A nanobody against a plasmid stabilization protein

The target was a plasmid stabilization protein from Sphingobacteriaceae, or possibly one domain of it. Its binding site combined an N-terminal strand with neighbouring helices and offered backbone groups, hydrophobic side chains and charged residues.

Target sequence: MDYGLYFLDEVKSDIREAKDLYKTQKPGLEKRFAQEIKKSILKLQNHPKSYEIRYKNIRSVFTEVFPYAIHFFIDDKLKQVVIIAILHQSRNQNINQDR

Starting nanobody sequence: QVQLQESGGGLVQPGGSLRLSCIASGRNLSSYDLGWFRQVPGKERTFVSGISSSGSRTYYVNSVKGRFTISRDRAKNTVYLQMNSLKPEDTAVYYCAAEDYLGEIDYWGQGTQVTVSS

Modelled complex:
């Protein structure tokens, strides 16, 4: 059975922000970004423990085309992947515990 | 797959109240924002109210602010719309909707009729 998903509210804002940026650059690019995020989420949901822990219990997966990282932890009690941030790679080294 | 089932619609006099319920079932329910749309025959579905998956953020179209309250029981996978001070213009079919993390409506319920009439 696959893990469940839970998104912090900030993550939905992260995604909206990125989509707005890419749409401004070129209409249609935001759809490609969304497809990339969806693909990455599906992959990590299937095998979330295969991704390296970067800091404390936080794991990260980098999208292939867009310069973004998905940051998450695993709640084994609830069998959920908790997505805490989706950020441009220039910001992912500074992901902090206040999320 | 996610399935949404509404209940609680009916006929009520102006000024009355109704409480709609939407029971969600399926996988990854915690990844969806849930909300309500309404539709008058011959017109498009329009947004009424929404609630984030965490329950911490609620949204309302201006015409229902102060009259409608959305809430969520995450343990029961149920969303409620408490509708007070109902007006004839609130008459519509009310649909529960599930919005994914990408901002798209992936699932709709079958709808429940609300009729506000003397």
């Amino acid at each position: 059975m696959d893990y469940g998903l839970y998104f912090l509210d900030e993550v939905k804002s992260d995604i909206r922000e990125a989509k707005d940026l890419y749409k401004t650059q070129k209409p249609g690019l935001e759809k490609r970004f969304a497809q990339e995020i969806k693909k990455s989420i599906l992959k990590l949901q299937n095998h979330p423990k295969s991704y390296e822990i970067r800091y404390k219990n936080i794991r990260s997966v980098f999208t292939e085309v867009f310069p973004y990282a998905i940051h998450f932890f695993i709640d084994d009690k609830l069998k959920q992947v908790v997505i805490i941030a989706i950020l441009h790679q220039s910001r992912n080294q500074n992901i902090n515990q206040d999320r | 797959q996610v399935q949404l089932q509404e209940s609680g619609g009916g006929l009520v006099q102006p000024g009355g109240s109704l409480r709609l319920s939407c029971i969600a079932s399926g996988r990854n329910l915690s990844s969806y924002d849930l909300g309500w749309f309404r539709q008058v025959p011959g017109k498009e579905r329009t947004f009424v109210s929404g609630i984030s998956s965490s329950g911490s953020r609620t949204y309302y179209v201006n015409s229902v602010k102060g009259r409608f309250t959305i809430s969520r029981d995450r343990a029961k996978n149920t969303v409620y719309l408490q509708m007070n001070s109902l007006k004839p213009e609130d008459t519509a079919v009310y649909y529960c909707a599930a919005e994914d993390y990408l901002g798209e409506i992936d699932y709709w319920g079958q709808g429940t009729q609300v009729t506000v009439s003397s």

All structures and changes in binding described here were computed rather than measured. Residues are numbered sequentially along each chain, rather than by an antibody scheme.

The strand ran from target Gly4 to Phe7, and nanobody CDR1 lay against it. CDR2 met the start of the following helix at target Asp9 and Lys12, while CDR3 reached a largely hydrophobic patch around target Phe7, Ile37 and Ile41. Each trial altered the running best, initially the starting design.

Trial 1 combined Ser31Asn in CDR1 with Tyr101Phe in CDR3. Following these substitutions, the binder was predicted to bind more weakly. Both original residues had packed against target Phe7, and Tyr101 also against Ile41. The variant could not be placed with confidence, so either the larger residue at 31 or the missing hydroxyl at 101 might have been responsible.

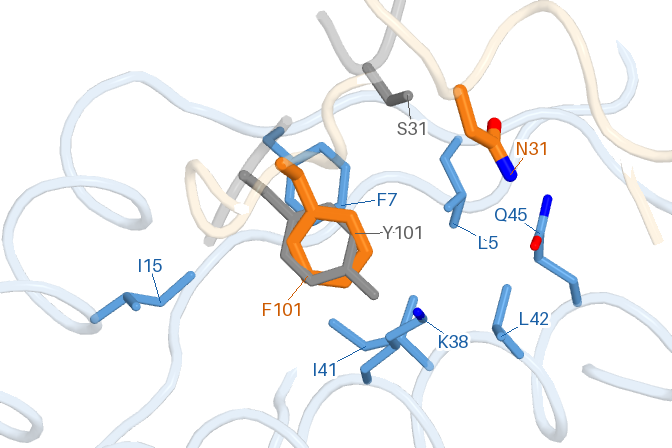
Ser31Asn and Tyr101Phe near target Leu5, Phe7 and Ile41, with old side chains in gray, new ones in orange and target residues in blue. Dashes in these pictures mark polar contacts in a single prediction; the text goes by what most predictions agree on, which may be fewer bonds.

Trial 2 made Ser53Lys and Ser54Val in CDR2. Owing to this pair, the modelled complex weakened. The serines had hydrogen-bonded to target Lys12 and Asp9, respectively, and no reliable arrangement emerged without them. Lysine may have been repelled by Lys12, and valine had no hydroxyl to offer Asp9.

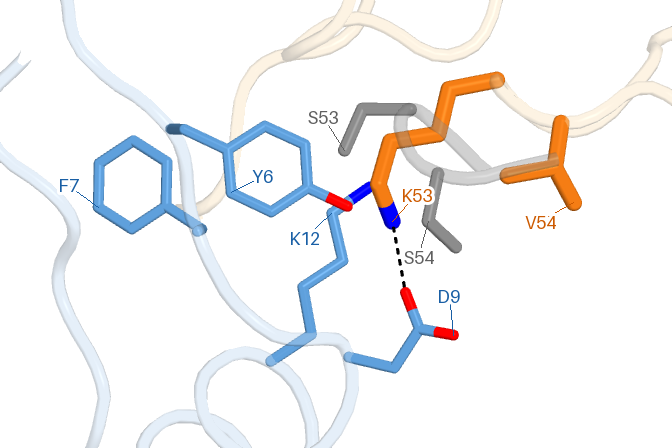
Ser53Lys and Ser54Val near target Tyr6, Asp9 and Lys12.

Trial 3 introduced Ser52Arg and Ser53Thr in CDR2. This variant was expected to bind about as well as the running best. Ser52 had only grazed target Asp9, whereas arginine packed against Asp9 and Lys12. Thr53 gave up the hydrogen bond to Lys12 and merely brushed target Tyr6. Gain and loss may have cancelled, and the starting design was retained.

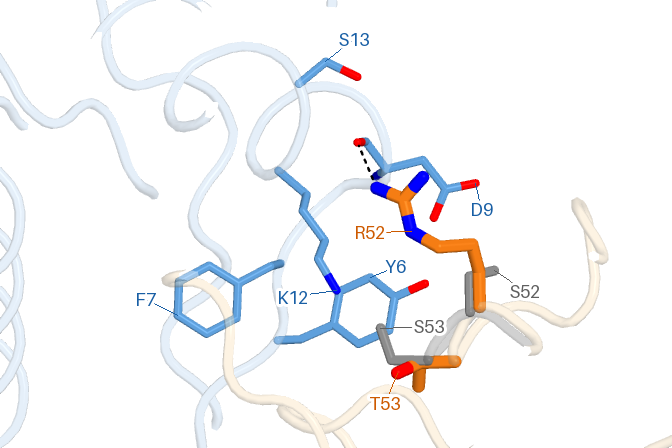
Ser52Arg and Ser53Thr near target Tyr6, Asp9 and Lys12.

Trial 4 brought together Asn28Thr in CDR1, Ser56Gly and Arg57Lys in CDR2, and Ile105Ala in CDR3. Following these substitutions, predicted binding was weaker. Asn28 had hydrogen-bonded to target Gln45, Ser56 and Arg57 had engaged target Asp9 by a hydrogen bond and a salt bridge, and Ile105 had made no lasting contact. The variant's placement was uncertain, and disturbing several polar contacts at once may have cost too much.

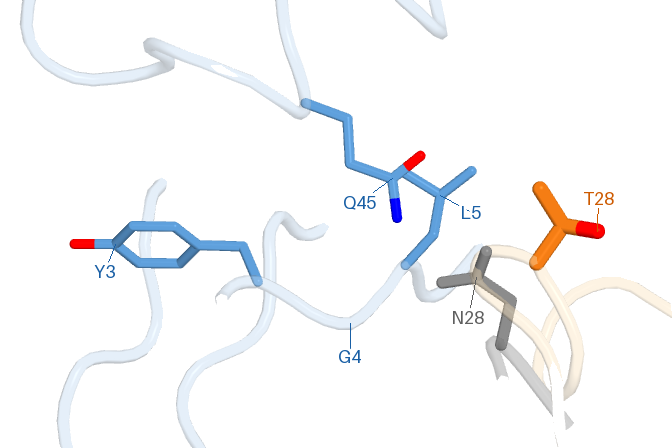
Asn28Thr near target Gly4, Leu5 and Gln45.

Trial 5 made Ser30Asp in CDR1 and Ser53Val, Arg57His and Tyr59Lys in CDR2. Owing to these substitutions, the modelled complex strengthened. Position 30 exchanged a hydrogen bond to the backbone of target Leu5 for one to Gln80. Val53 packed against target Tyr6, a suitable neighbour for a nonpolar side chain, where serine had bonded to Lys12. His57 still packed on target Asp9, with a hydrogen bond replacing the salt bridge, and position 59 had no steady contact before or after. This trial could not apportion the credit, and all four substitutions were carried forward.

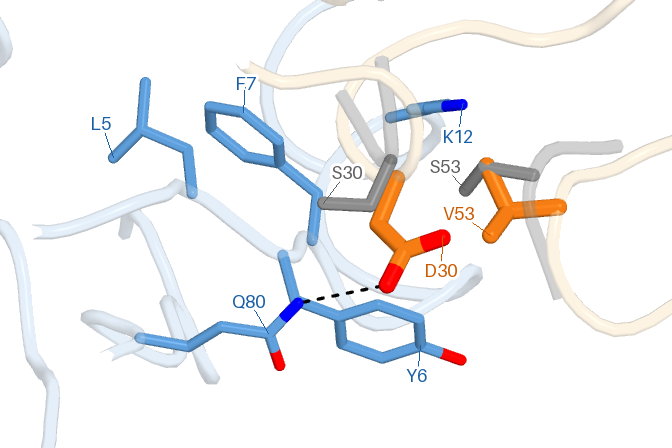
Ser30Asp and Ser53Val near target Leu5, Tyr6, Lys12 and Gln80.

Trial 6 combined Asp30Tyr and Ser31Leu in CDR1 with Tyr101Asn and Leu102Gly in CDR3. The variant was expected to bind far less tightly than the running best. Asp30 had bonded to target Gln80, and Ser31 had rested on Leu5 and Phe7. Tyr101 had covered target Phe7, Ile15 and Ile41, while Leu102 had packed on Ile15, Ala34, Ile37 and Lys38. No dependable binding mode remained, plausibly because CDR3 lost much of its hydrophobic surface, although added bulk in CDR1 could also have contributed.

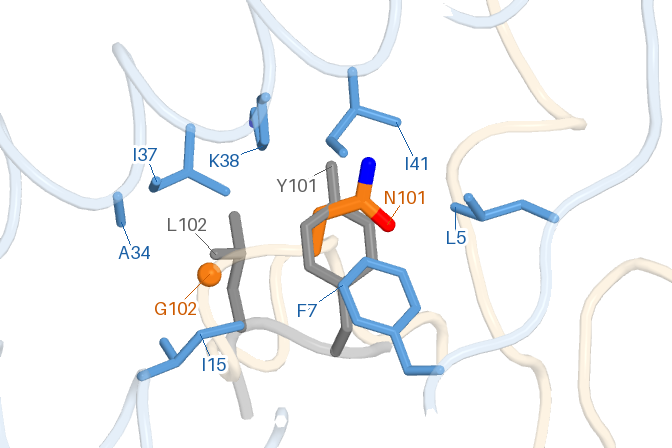
Tyr101Asn and Leu102Gly near target Phe7, Ile15, Ile37, Lys38 and Ile41.

Trial 7 tested Asp30Ser alone, restoring the original residue. Following this substitution, the binder was predicted to bind more weakly. Serine kept the hydrogen bond to target Gln80 and regained the one to the Leu5 backbone, so the contacts did not explain the decline. The comparison nevertheless favored aspartate here, and Asp30 stayed.

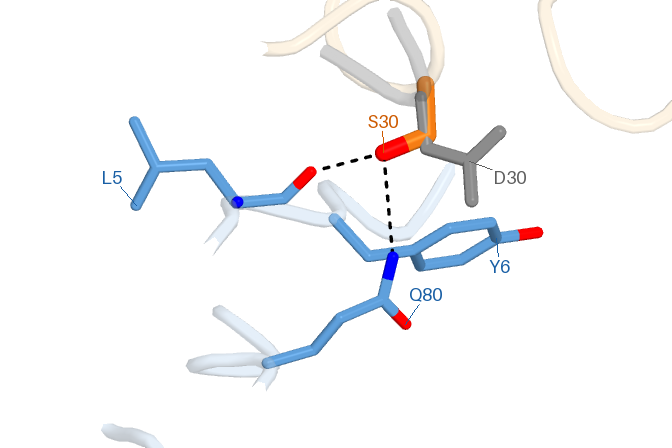
Asp30Ser near target Leu5, Tyr6 and Gln80.

Trial 8 made Asp33Gly in CDR1. Owing to this substitution, the computed complex weakened. Asp33 had packed against target Lys12 and formed a salt bridge with it, whereas glycine made no lasting contact. Binder Glu99 took up a salt bridge with Lys12, and binder Ser52 gained a hydrogen bond to Asp9, but these apparently did not make up for the carboxylate at 33.

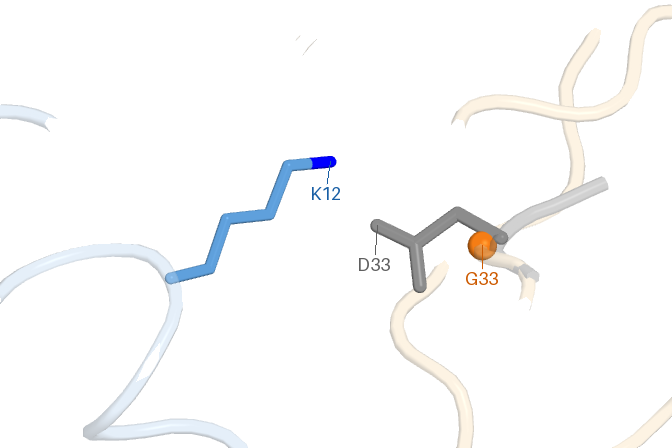
Asp33Gly beside target Lys12.

Trial 9 paired Ser31Ala in CDR1 with Glu99Arg in CDR3. This variant was expected to bind more tightly than the running best. Ala31 preserved the packing on target Leu5 and Phe7 and added a backbone-to-backbone hydrogen bond with Leu5. A small nonpolar residue may have let the loop settle against the strand. Neither residue at 99 touched the target steadily, but an indirect effect could not be excluded. Both substitutions entered the running best.

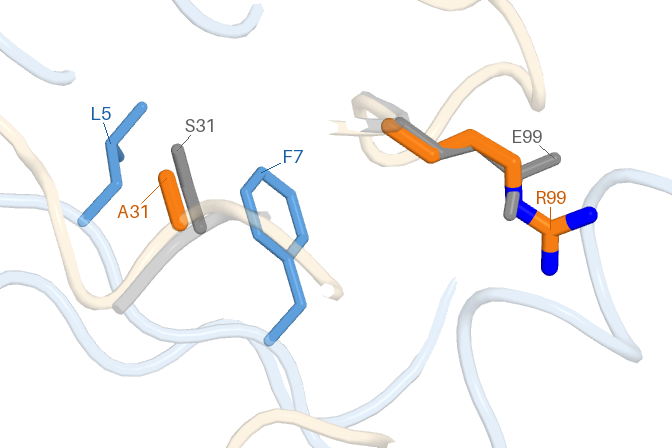
Ser31Ala and Glu99Arg, shown with target Leu5 and Phe7.

Trial 10 introduced Asp30Phe, Asp33Thr, Val53Leu and Tyr101Ser across all three loops. Following these substitutions, predicted binding was far weaker. They removed the carboxylates that had met target Gln80 and Lys12, enlarged the residue against Tyr6, and took away the ring on the hydrophobic patch. The variant had no trustworthy orientation on the target, and any of these changes could have contributed.

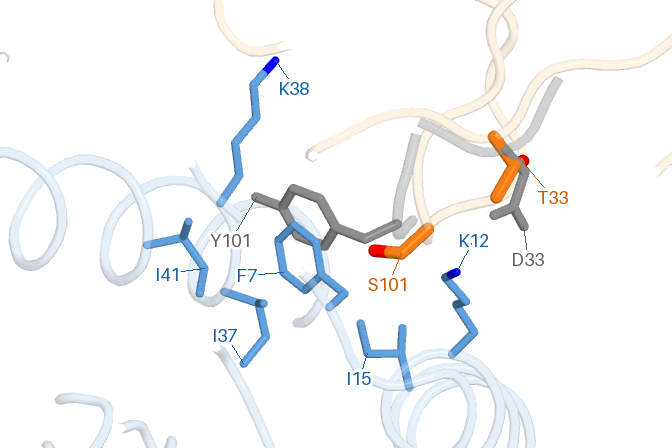
Tyr101Ser and Asp33Thr near target Phe7, Lys12, Ile15 and Ile41, with the variant laid onto the earlier design's pose.

Trial 11 tested Leu102Tyr in CDR3. Owing to this substitution, the modelled complex weakened greatly. Leucine had packed among target Ile15, Ala34 and Lys38, with its backbone hydrogen-bonded to Lys19. The tyrosine variant could not be positioned reliably, suggesting that a long, flat ring fitted poorly where a compact branched chain had sat.

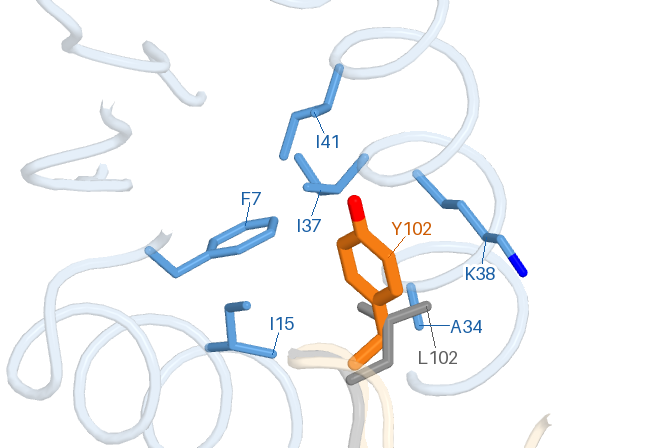
Leu102Tyr near target Ile15, Ala34, Ile37 and Lys38.

Trial 12 made Tyr101Glu in CDR3. The variant was expected to bind far less tightly than the running best. Tyrosine had lain against target Phe7, Ile15 and Ile41, and no convincing complex formed with glutamate. These nonpolar neighbours probably offered nothing to repay the cost of stripping water from a carboxylate.

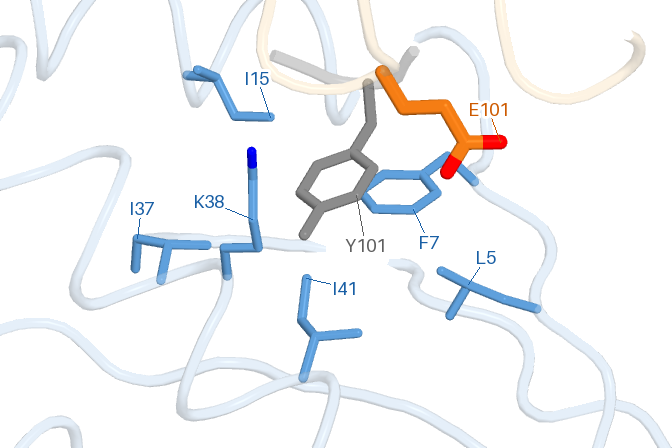
Tyr101Glu near target Phe7, Ile15 and Ile41.

Trial 13 introduced Leu102Arg. Following this substitution, the binder was predicted to bind far more weakly. The variant's placement was unresolved, but arginine would have brought a long, positive side chain to leucine's seat beside target Ile15 and Lys38. Poor fit and charge repulsion were both plausible causes.

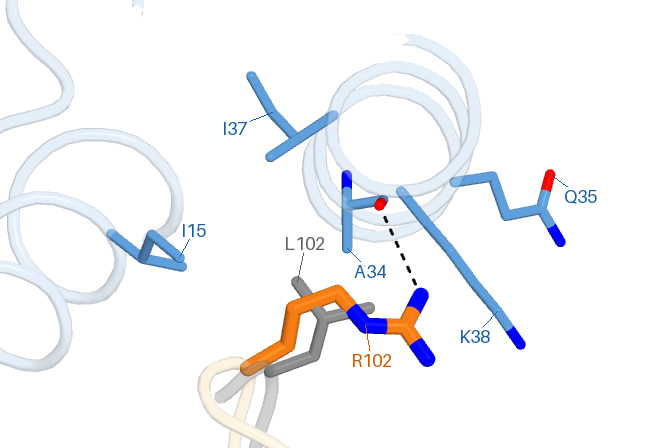
Leu102Arg near target Ile15, Ala34 and Lys38.

Trial 14 tested Ser52His in CDR2. Owing to this substitution, the modelled complex strengthened greatly. Where serine had scarcely reached target Asp9, histidine packed against Tyr6, Leu8 and Asp9 and hydrogen-bonded to the backbone of Phe7 and Asp9. Framework Arg74 of the binder also gained a hydrogen bond to target Gln80. These gains apparently outweighed the loss of binder Ser56's bond to Asp9 and the approach of binder Asp33 to that like charge. The imidazole seemed to fill space while satisfying backbone groups, bonds that arginine had not made in trial 3. His52 was carried forward.

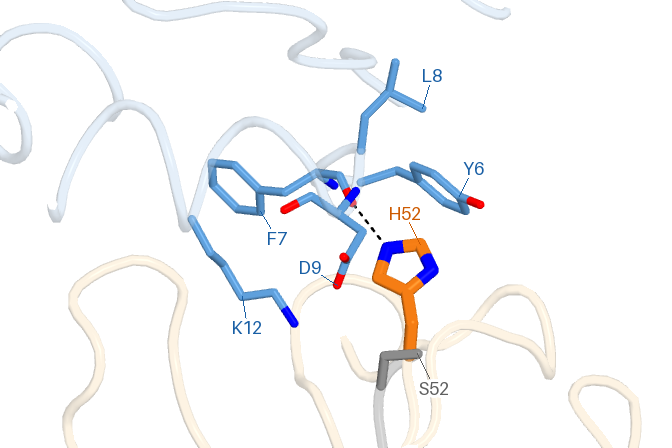
Ser52His near target Tyr6, Phe7, Leu8 and Asp9.

Trial 15 combined Ser54Glu in CDR2 with Leu102Ser in CDR3. This variant was expected to bind far less tightly than the running best. Position 54 lost its light touch on target Tyr6. Ser102 still met target Lys38 and bonded through its backbone to Lys19, but lacked leucine's packing on Ile15. The binder shifted, its Asp100 and Glu104 forming salt bridges with Lys38 and Lys19, and its Tyr101 packing on Lys38. Meanwhile, binder Asn28 and Ala31 lost their hydrogen bonds to the Leu5 backbone, and Asp30 its bond to Gln80. The new salt bridges seemed a poor exchange for the hold on the strand, though neither substitution could be singled out.

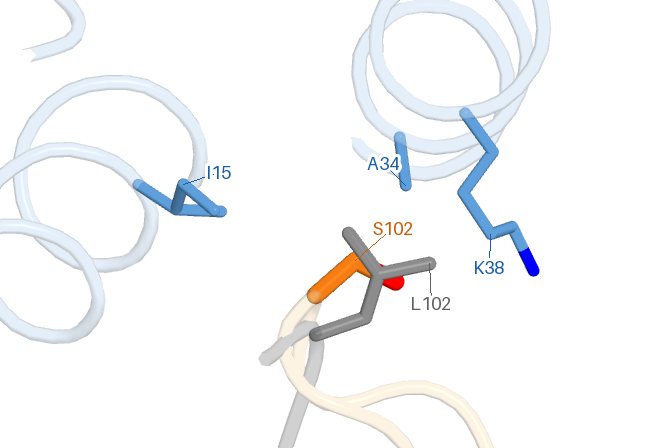
Leu102Ser near target Ile15, Ala34 and Lys38.

Trial 16 made Tyr101Met. Following this substitution, predicted binding was far weaker. Methionine was hydrophobic, like the patch of target Phe7, Ile15 and Ile41 that tyrosine had covered, yet it yielded no well-defined complex. Hydrophobicity alone thus seemed insufficient, and the broad ring, perhaps with its hydroxyl, probably mattered.

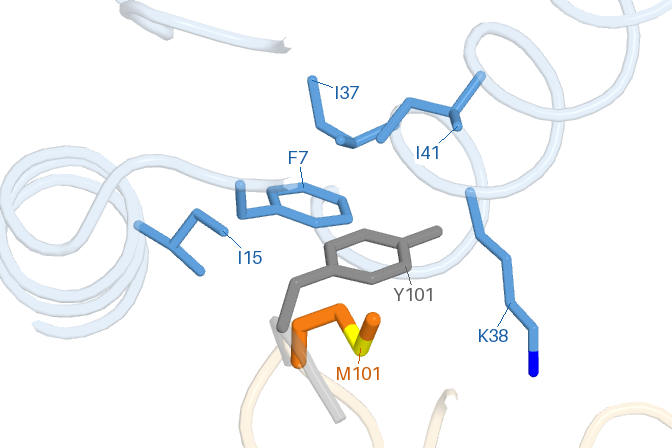
Tyr101Met near target Phe7, Ile15 and Ile41.

The best design overall came from trial 14 and carried Ser30Asp, Ser31Ala, Ser52His, Ser53Val, Arg57His, Tyr59Lys and Glu99Arg. It had a confidently modelled interface and was predicted to bind far more strongly than the starting design.

Final nanobody sequence: QVQLQESGGGLVQPGGSLRLSCIASGRNLDAYDLGWFRQVPGKERTFVSGIHVSGSHTKYVNSVKGRFTISRDRAKNTVYLQMNSLKPEDTAVYYCAARDYLGEIDYWGQGTQVTVSS

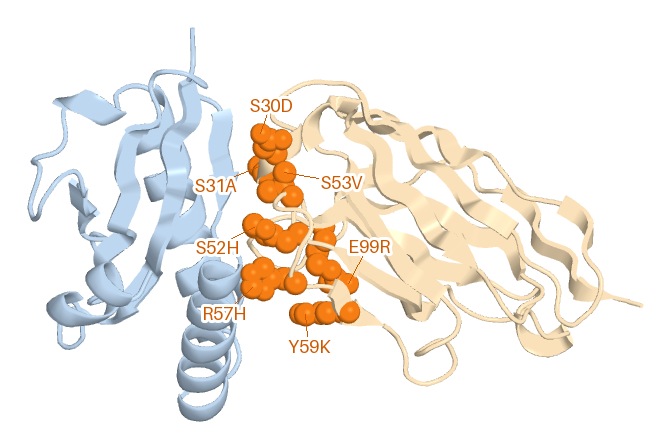
The whole final complex, with the target in pale blue, the binder in pale orange and side chains that differ from the start as orange spheres.

Taken together, the predictions favored a binder that gripped both the target's strand and its hydrophobic patch. Along the strand, the clearest gain came from histidine at binder position 52, able both to pack and to hydrogen-bond to the target backbone. Aspartate was preferred to serine at 30, facing target Gln80, and to glycine at 33, facing Lys12. Alanine at 31 against target Leu5 and Phe7, valine at 53 against Tyr6 and histidine at 57 against Asp9 also belonged to the favored design, although none was tested alone.

On the patch, the predictions favored tyrosine at binder position 101, over target Phe7, Ile15 and Ile41, and leucine at 102, between Ile15 and Lys38. Every variant that replaced either was predicted to bind more weakly. The changes to avoid were a charged or flexible substitute for the ring at 101, a bulkier or charged residue at 102, and any trade of the strand's hydrogen bonds for salt bridges elsewhere.